# Side-chain changes in an antibody Fv modelled against a histidine triad protein

The target was the cell-cycle regulation histidine triad (HIT) protein from Bacillota.

Target sequence: MSNNDNCVFCNPENEKRQNEILSNESCIFFQMPQEILIGSGLIVPRRHRVNVFELTDKEWNDTFSLVKEVKEHLDRLHNPDGYNLQWNTNGAAGQHLFHSHLHVIPRFVDEPLVGKDLRSFLGKEDNRRKSVV

Starting Fv (heavy chain H: and light chain L:, each numbered sequentially): VH: QVQLVQSGAEVKKPGSSVKVSCKASGGSIRYSAIHWVRQAPGQGLEYLGYILFYEGFANYNEKFKGRVTITADKSTSTAYMELSSLRSEDTAVYYCARSNSNTDDYGIDYWGQGTMVTVSS VL: DVVMTQSPLSLPVTLGQPASISCRSSQSLLNEFGNYALYWFQQRPGQSPRRLIYKASNRFSGVPDRFSGSGSGTDFTLKISRVEAEDVGVYYCMQAVEFPFTFGQGTKLEIK

Predicted structure:
């Protein structure tokens, strides 16, 4: 296998259930079937960038423009009560697909975890760093 | 085709350590994870952890976190797994395996030949 | 940890007959990219495991078409349409949706 031949964002035809929903010059919003996070999807650059910090200024600006279009689209379809927007960068933050992707996650007031965010889980005492004195 | 070649069999005493190497060849592993899996005689597969070659991040099954260290040498395309404080129940074949992180998950596509580690008292 | 349960654990099969192996997970294996992170491996006697199926239903290159995978959610199946002598070995499913990744117990396929 070559370096980028199997990247599902560089070669979207390799994943048949992945749908291109919206796009602009530098970026695409993809969605996959969802069982729990209804309406969620990913904004990715067309070029293979490992993480958000490798985006060019153009790609960064296009990401911001596209997320606004995505929000309007998801508002019409699902009427969510809020959103999480999230990149996971590097393995320590849970990244395991090395093509930059911004998670767009609609949130609803009837969720059991309503009002919970990433800090609610990571900021617990059992996550205290073991090597910091 | 990526090939994974592991270091040779080892016989160890209880309380000592073993370090198994896994050298990749035949393709780029920049966007690869190297997984470590073991199999005790007559038993199933048990997952130890992985390392991401791109950045050197290793993640460990909590069952082994205090005793396992996984590292990588990018210049030689080699991953290492070190298991310390060996006990007789650590007697197993230790496998390395690769997944291509350019795909959307950790699907293992190539396995090393295995390294038998025998811990005898 | 996600628990992976295979059945049967021992599968004697008459040569040329079909075989079916079930793998059930304790939670959905649907990942954030919309794929089922479920994999099948074959381990022939005395050999290392080798790849068979990725993402529940896709054969790796070089895997005979008598092998097929199916399933969704928590229930997955590996089928061999006509068992051949070289298919003897232990078959494992693996999930890669949640760390630590976990294997089923293995299914030992033997010729009667």
């Amino acid at each position: 296998m070559s370096n980028n031949d199997n990247c599902v964002f560089c070669n979207p035809e390799n994943e048949k259930r992945q749908n291109e929903i919206l796009s602009n010059e530098s970026c695409i919003f993809f969605q996959m079937p969802q069982e729990i996070l209804i309406g969620s999807g990913l904004i990715v650059p067309r070029r293979h960038r490992v993480n958000v910090f490798e985006l060019t200024d153009k790609e960064w600006n296009d990401t911001f423009s596209l997320v606004k279009e995505v929000k309007e689209h998801l508002d019409r379809l699902h009427n969510p009560d809020g959103y999480n927007l999230q990149w996971n960068t590097n393995g320590a933050a849970g990244q395991h697909l090395f093509h930059s992707h911004l998670h767009v996650i609609p949130r609803f007031v009837d969720e059991p975890l309503v009002g919970k965010d990433l800090r609610s889980f990571l900021g617990k005492e059992d996550n205290r760093r073991k090597s910091v004195v | 085709q990526v090939q994974l070649v592991q270091s040779g069999a080892e016989v160890k005493k209880p309380g000592s350590s073993v370090k198994v190497s896994c050298k990749a060849s035949g393709g780029s592993i920049r966007y690869s994870a190297i997984h470590w899996v073991r199999q005790a005689p007559g038993q199933g597969l048990e997952y130890l952890g992985y390392i991401l070659f791109y950045e050197g991040f290793a993640n460990y099954n909590e069952k082994f976190k205090g005793r396992v260290t996984i590292t990588a040498d990018k210049s030689t395309s080699t991953a290492y797994m070190e298991l310390s404080s060996l006990r007789s129940e650590d007697t197993a074949v230790y496998y390395c395996a690769r997944s291509n992180s350019n795909t959307d998950d950790y699907g293992i596509d190539y396995w090393g030949q295995g390294t038998m580690v025998t811990v005898s008292s | 940890d996600v628990v992976m349960t295979q059945s049967p654990l021992s599968l004697p099969v008459t040569l040329g007959q079909p075989a079916s192996i079930s793998c059930r997970s304790s939670q959905s294996l649907l990942n954030e990219f919309g794929n089922y992170a479920l994999y099948w491996f074959q381990q022939r006697p005395g050999q290392s495991p080798r790849r068979l199926i990725y993402k529940a239903s896709n054969r790796f290159s070089g895997v005979p078409d008598r092998f097929s995978g199916s399933g969704s959610g928590t229930d997955f199946t590996l089928k061999i349409s006509r068992v051949e002598a070289e298919d003897v070995g232990v078959y494992y499913c693996m999930q890669a949706v949640e760390f630590p990744f976990t294997f089923g117990q293995g299914t030992k396929l033997e010729i009667k």

All structures and binding outcomes described here are computed predictions, with no affinity measurements behind them.

## Round 1: H:Y31W

The change H:Y31W in CDR-H1 left predicted binding about the same. H:Tyr31 had rested against target Val50 and Phe98, and tryptophan kept both contacts while also reaching Asn3. This nonpolar patch appeared to accept a larger aromatic ring without rewarding it. The starting design remained the running best.

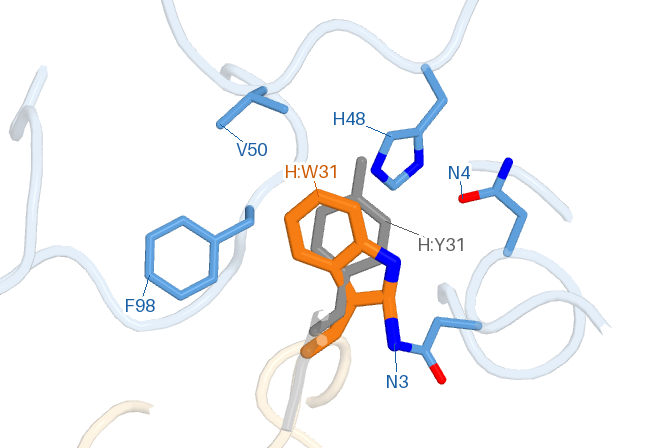
H:Y31W near target Asn3, Val50 and Phe98, with the old side chain gray, the new one orange and target residues blue. The close-ups each come from a single predicted structure, whose polar contacts are dashed; only those that persist from model to model count as bonds in the text.

## Round 2: H:N102I and H:D104K

Together, H:N102I and H:D104K in CDR-H3 were predicted to destabilize the complex severely. H:Asn102 had hydrogen-bonded to the backbone of target Asn3 and lain against Cys7, while H:Asp104 only grazed target His96 and Leu97. The variant could not be placed reliably. Isoleucine cannot form a side-chain hydrogen bond and lysine reverses the charge, so either might have been responsible. Neither was kept.

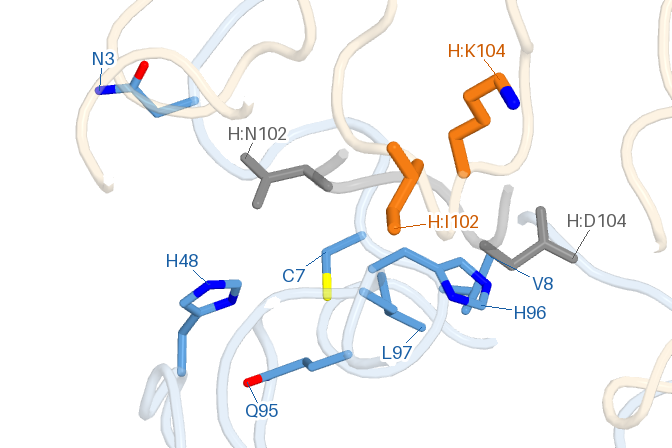
H:N102I and H:D104K, laid onto the earlier design's pose, near target Asn3, Cys7, His96 and Leu97.

## Round 3: H:F57E and H:D109G

Pairing H:F57E in CDR-H2 with H:D109G in CDR-H3 gave a large predicted loss, and both were discarded. H:Phe57 had covered target Gly91 and Ala92, whereas H:Asp109 had no consistent partner on the target. No dependable pose emerged. A carboxylate probably suited this small, uncharged surface poorly, although glycine could also have loosened CDR-H3.

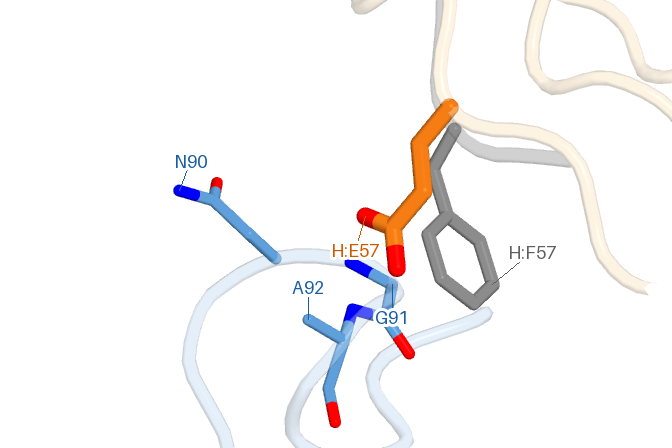
H:F57E, laid onto the earlier design's pose, beside target Asn90, Gly91 and Ala92.

## Round 4: H:F57V

On its own, H:F57V produced a far poorer predicted binder and was not retained. The binding geometry became uncertain, showing that replacing this phenylalanine was enough to upset the model. Target Gly91 and Ala92 leave their backbone accessible to a flat ring, and short, branched valine probably could not cover the same surface despite being hydrophobic.

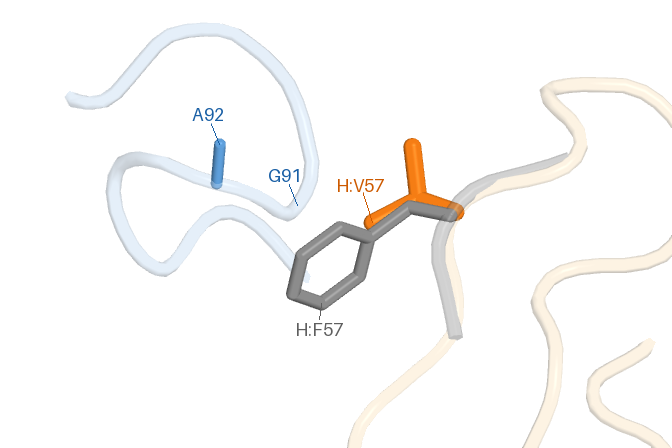
H:F57V, superposed on the earlier design's pose, with target Gly91 and Ala92.

## Round 5: H:F57S and L:F33T

The combination of H:F57S and the CDR-L1 change L:F33T was strongly disfavored by the calculation. It removed the ring over target Gly91 and Ala92 as well as the ring that had nestled among target Leu42, Leu97 and His101. Small hydroxyl-bearing side chains would bury much less nonpolar surface. The variant had no trustworthy pose, the separate costs remained unknown, and the running best stood.

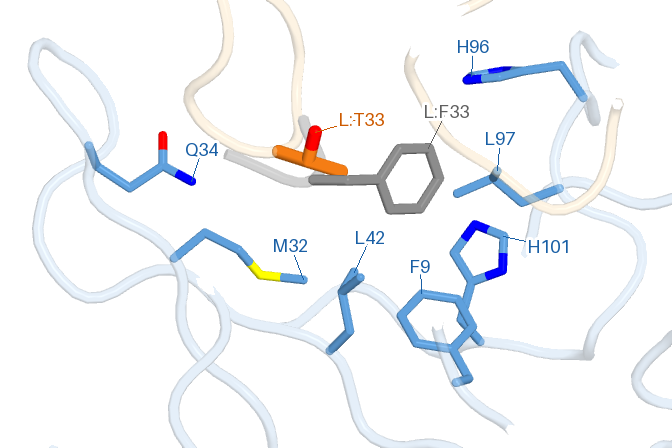
L:F33T among target residues including Leu42, Leu97 and His101.

## Round 6: H:Y106E and L:L30K

With H:Y106E in CDR-H3 and L:L30K in CDR-L1, the design was far inferior by the score and was set aside. H:Tyr106 had leaned on target His96, and L:Leu30 on target Glu35. Lysine might in principle pair with that glutamate, but the model was too uncertain to show new contacts. Both changes put charges at packing positions, where shedding water may have been costly.

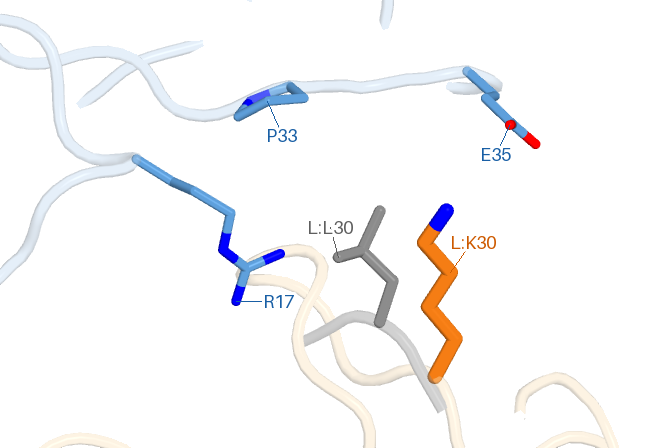
L:L30K near target Arg17, Pro33 and Glu35.

## Round 7: L:L30D and L:E32L

Introducing L:L30D and L:E32L into CDR-L1 led to a large predicted loss, so neither was carried forward. The original residues had contacted target Glu35 and His103, respectively, and their replacements could not be located with confidence. Aspartate may have been repelled by Glu35, while leucine removed a polar group beside the histidine. The round did not distinguish these explanations.

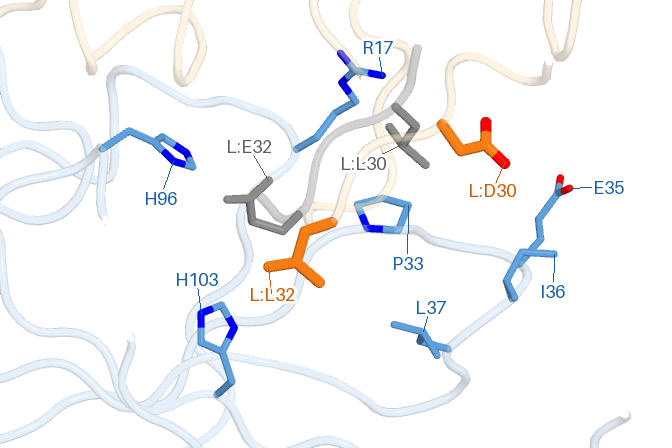
L:L30D and L:E32L with target Glu35, Ile36, His96 and His103.

## Round 8: L:Y36W

The CDR-L1 change L:Y36W was roughly neutral in the calculation. L:Tyr36 had hydrogen-bonded to target Glu35, and tryptophan instead lay against that residue. The broader ring may have compensated for the missing bond. Tyrosine stayed in the running best.

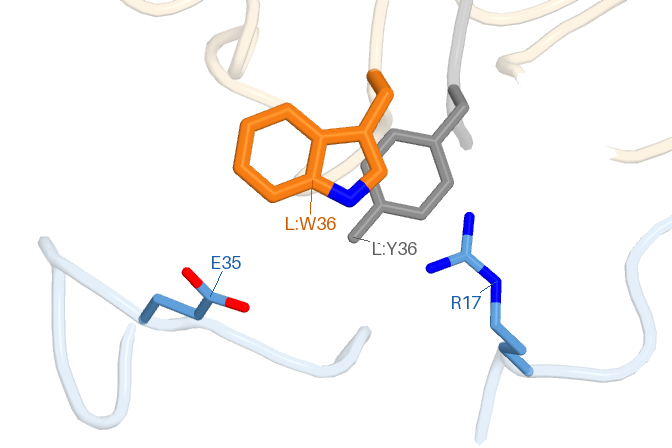
L:Y36W beside target Arg17 and Glu35.

## Round 9: L:L30E and L:F33N

Changes L:L30E and L:F33N made a poorer predicted binder and were dropped. L:Leu30 had sat against target Glu35, and L:Phe33 against target Leu42, Leu97 and His101. No reliable arrangement was found for the variant. Placing an acid near Glu35, or a polar amide among the leucines, could plausibly account for the decline.

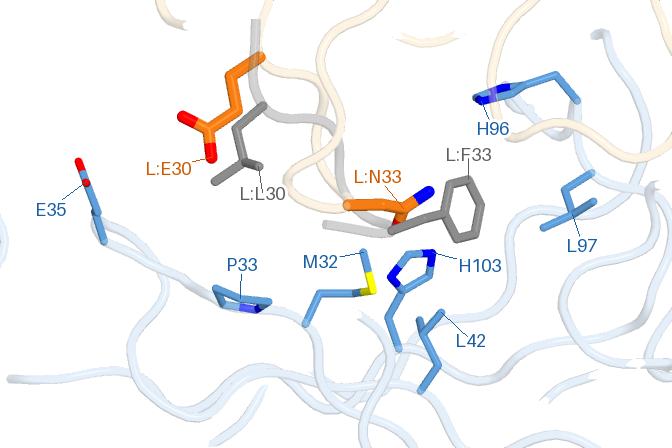
L:L30E and L:F33N near target Glu35, Leu42, Leu97 and His103.

## Round 10: H:S101Y

In CDR-H3, H:S101Y was predicted to destabilize the complex greatly. The small H:Ser101 had fitted against target Phe98, whereas the tyrosine variant lacked a well-defined pose. A bulky, rigid ring may have been difficult to accommodate between the loop and the target, even with an aromatic partner nearby. The starting design was still the running best.

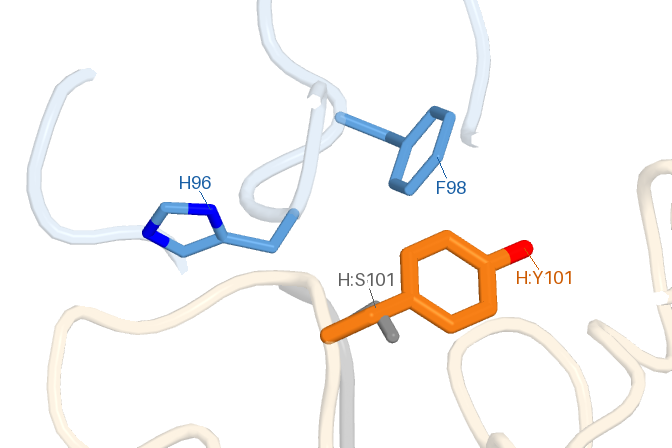
H:S101Y, laid onto the earlier design's pose, next to target His96 and Phe98.

## Round 11: H:T103S

The CDR-H3 change H:T103S made little predicted difference and was not adopted. Threonine had only brushed target Asn6 and Leu97, and serine was similarly marginal near Val8, His96 and Leu97. The threonine methyl group therefore seemed to contribute little.

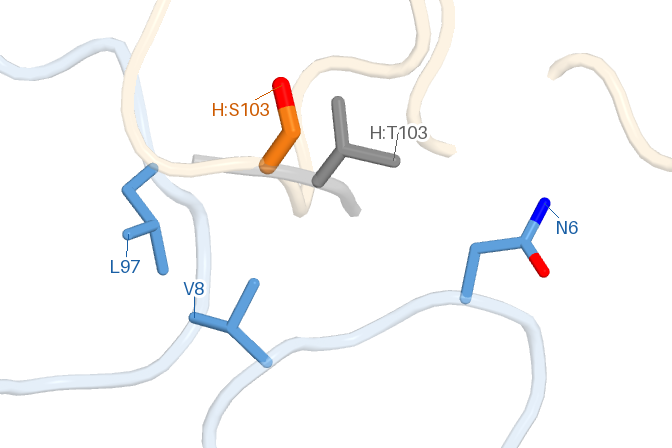
H:T103S with target Asn6, Val8 and Leu97.

## Round 12: H:Y31F and L:N58D

Combining H:Y31F with L:N58D in CDR-L2 yielded a predicted gain, and the pair entered the running best. H:Phe31 preserved the contacts with target Val50 and Phe98 and added His48, suggesting that the tyrosine hydroxyl was dispensable. L:Asn58 had made no persistent contact, but L:Asp58 formed a salt bridge with target Arg17, albeit close to the like charge of target Glu15. Either the added packing or the ion pair could have supplied the benefit, since neither change was tested alone.

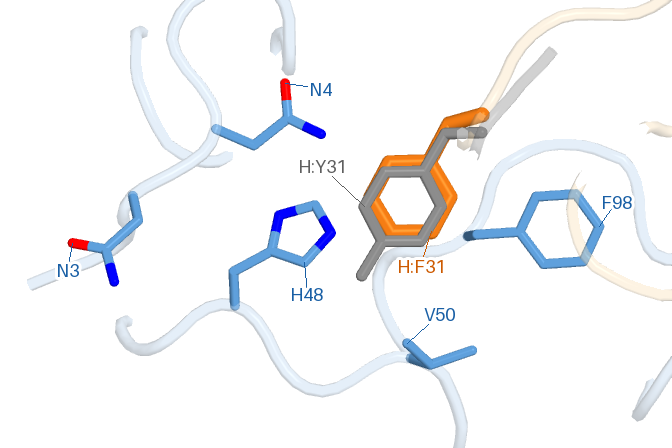
H:Y31F near target His48, Val50 and Phe98.

## Round 13: H:Y106L

Applied to that design, H:Y106L was favored by the calculation and was carried forward. Leucine rested on target His96 as tyrosine had, while H:Phe31 lost its contact with target His48. These contacts did not explain the improvement. A compact nonpolar side chain may simply have fitted better, and an aromatic ring was evidently unnecessary here.

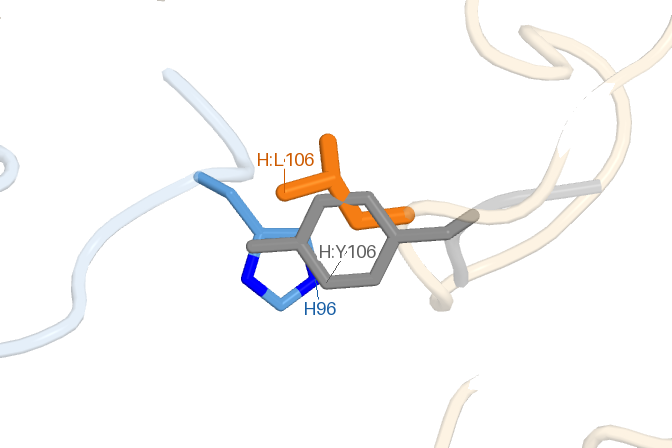
H:Y106L beside target His96.

## Round 14: H:E55D and H:D104Q

Together, H:E55D in CDR-H2 and H:D104Q in CDR-H3 were predicted to stabilize the complex, giving a new running best. The shorter H:Asp55 reproduced the glutamate's contact with target Asn90 and its hydrogen bond to the Gly91 backbone. H:Asp104 had by this stage bonded through its own backbone to target His96. Glutamine kept that bond, added a hydrogen bond to target Gln18 and settled against Leu97.

Elsewhere, H:Phe31 regained target His48 and H:Leu52 reached target His96, while L:Phe33 lost target His101. The new contacts suggested that a longer, neutral amide suited heavy-chain position 104, although its effect was not separated from that of H:E55D.

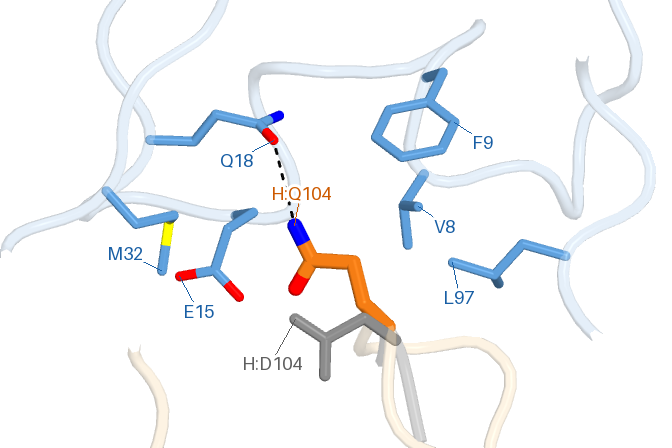
H:D104Q among target residues including Glu15, Gln18 and Leu97.

## Round 15: H:S101Q and H:N102L

The adjacent changes H:S101Q and H:N102L came out about level with the running best by the score and were not kept. In that design, H:Ser101 lay against target Asn6, and H:Asn102 only skimmed target Val8, Asn14 and Glu15. H:Gln101 hydrogen-bonded to the target His96 backbone and engaged Phe98 through packing and a bond between backbones. H:Leu102 contacted target Asn6, Cys7 and Phe98, with a main-chain hydrogen bond to Val8.

L:Glu32 and L:Phe33 also recovered target His103 and His101, respectively. However, H:Phe31 lost target His48, and both the H:Leu52 contact and the H:Gln104 backbone bond to target His96 disappeared. The interface appeared to have exchanged interactions of similar value.

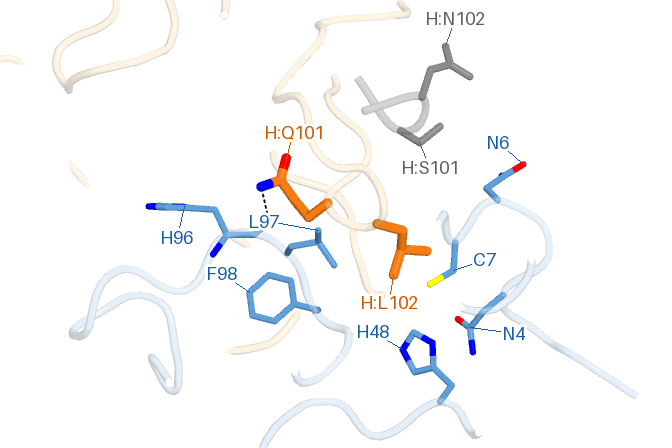
H:S101Q and H:N102L, with the old binder laid onto the new pose, near target Asn6, Cys7, His96 and Phe98.

## Round 16: H:F57Y and H:N102L

With H:F57Y and H:N102L, predicted binding was essentially unchanged, and the running best stood. H:Tyr57 covered target Gly91 and Ala92 as phenylalanine had, consistent with a need for a flat ring. H:Leu102 replaced the asparagine's glancing contacts with packing against target Asn4, Asn6 and Cys7 and a main-chain bond to Val8.

Nearby, H:Asn100 bonded to the target Asn6 backbone, and H:Ser101 gained packing and a backbone bond with target Phe98. The same contacts with target His48 and His96 were lost as in round 15, possibly offsetting these additions.

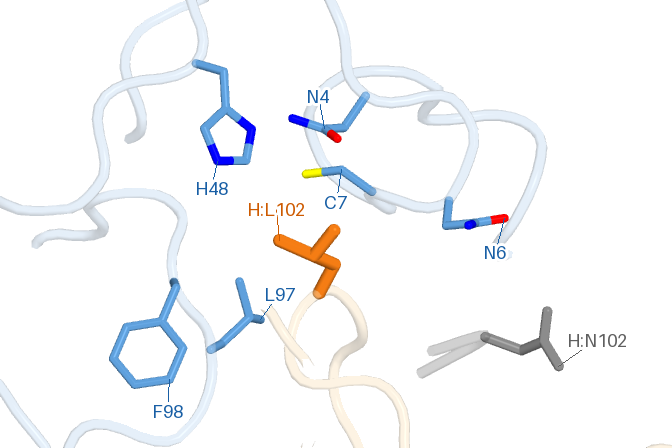
H:N102L, with the old binder laid onto the new pose, near target Asn4, Asn6 and Cys7.

## The best design and what the predictions favored

The design from round 14 was the best overall, carrying H:Y31F, H:E55D, H:D104Q, H:Y106L and L:N58D. It was a far better predicted binder than the starting Fv, although its interface was modelled with only moderate confidence.

Final Fv: VH: QVQLVQSGAEVKKPGSSVKVSCKASGGSIRFSAIHWVRQAPGQGLEYLGYILFYDGFANYNEKFKGRVTITADKSTSTAYMELSSLRSEDTAVYYCARSNSNTQDLGIDYWGQGTMVTVSS VL: DVVMTQSPLSLPVTLGQPASISCRSSQSLLNEFGNYALYWFQQRPGQSPRRLIYKASDRFSGVPDRFSGSGSGTDFTLKISRVEAEDVGVYYCMQAVEFPFTFGQGTKLEIK

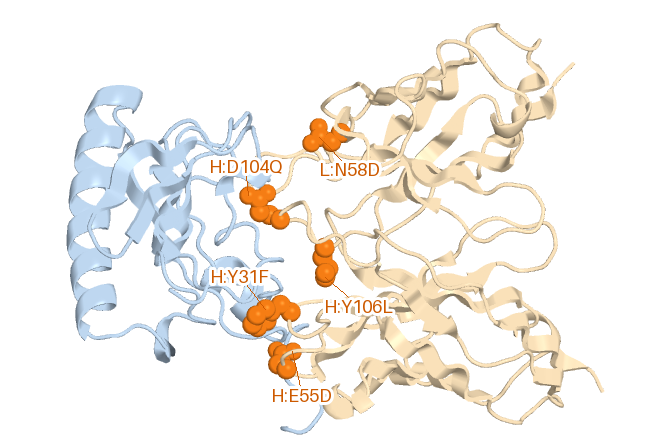
The final complex, with the target pale blue, the binder pale orange and side chains that differ from the start shown as orange spheres.

The predictions favored nonpolar packing around target His96, Leu97 and Phe98, supplied by H:Phe31, H:Leu52, H:Tyr54, H:Leu106 and L:Phe33. Leucine at heavy-chain position 106 was the only gain traced to an individual change. Over target Gly91 and Ala92, heavy-chain position 57 appeared to need an aromatic ring.

Around this core, the favored design placed a neutral amide, H:Gln104, at target Gln18, an acid, H:Asp55, at the target Gly91 backbone, and L:Tyr36 and L:Leu30 at target Glu35. The L:Asp58 salt bridge did not persist in the final model. Instead, target Arg17 hydrogen-bonded to L:Asn35 and the L:Gly34 backbone, while L:Lys55 paired with target Glu15.

The calculations argued against removing the ring of H:Phe57 or introducing one at H:Ser101. On the weaker evidence of paired changes, they also disfavored small polar replacements for L:Phe33 and charges in place of L:Leu30 or at heavy-chain position 106. Enlarging a tyrosine to tryptophan brought no predicted advantage, nor did extra CDR-H3 contacts that came with the loss of existing ones.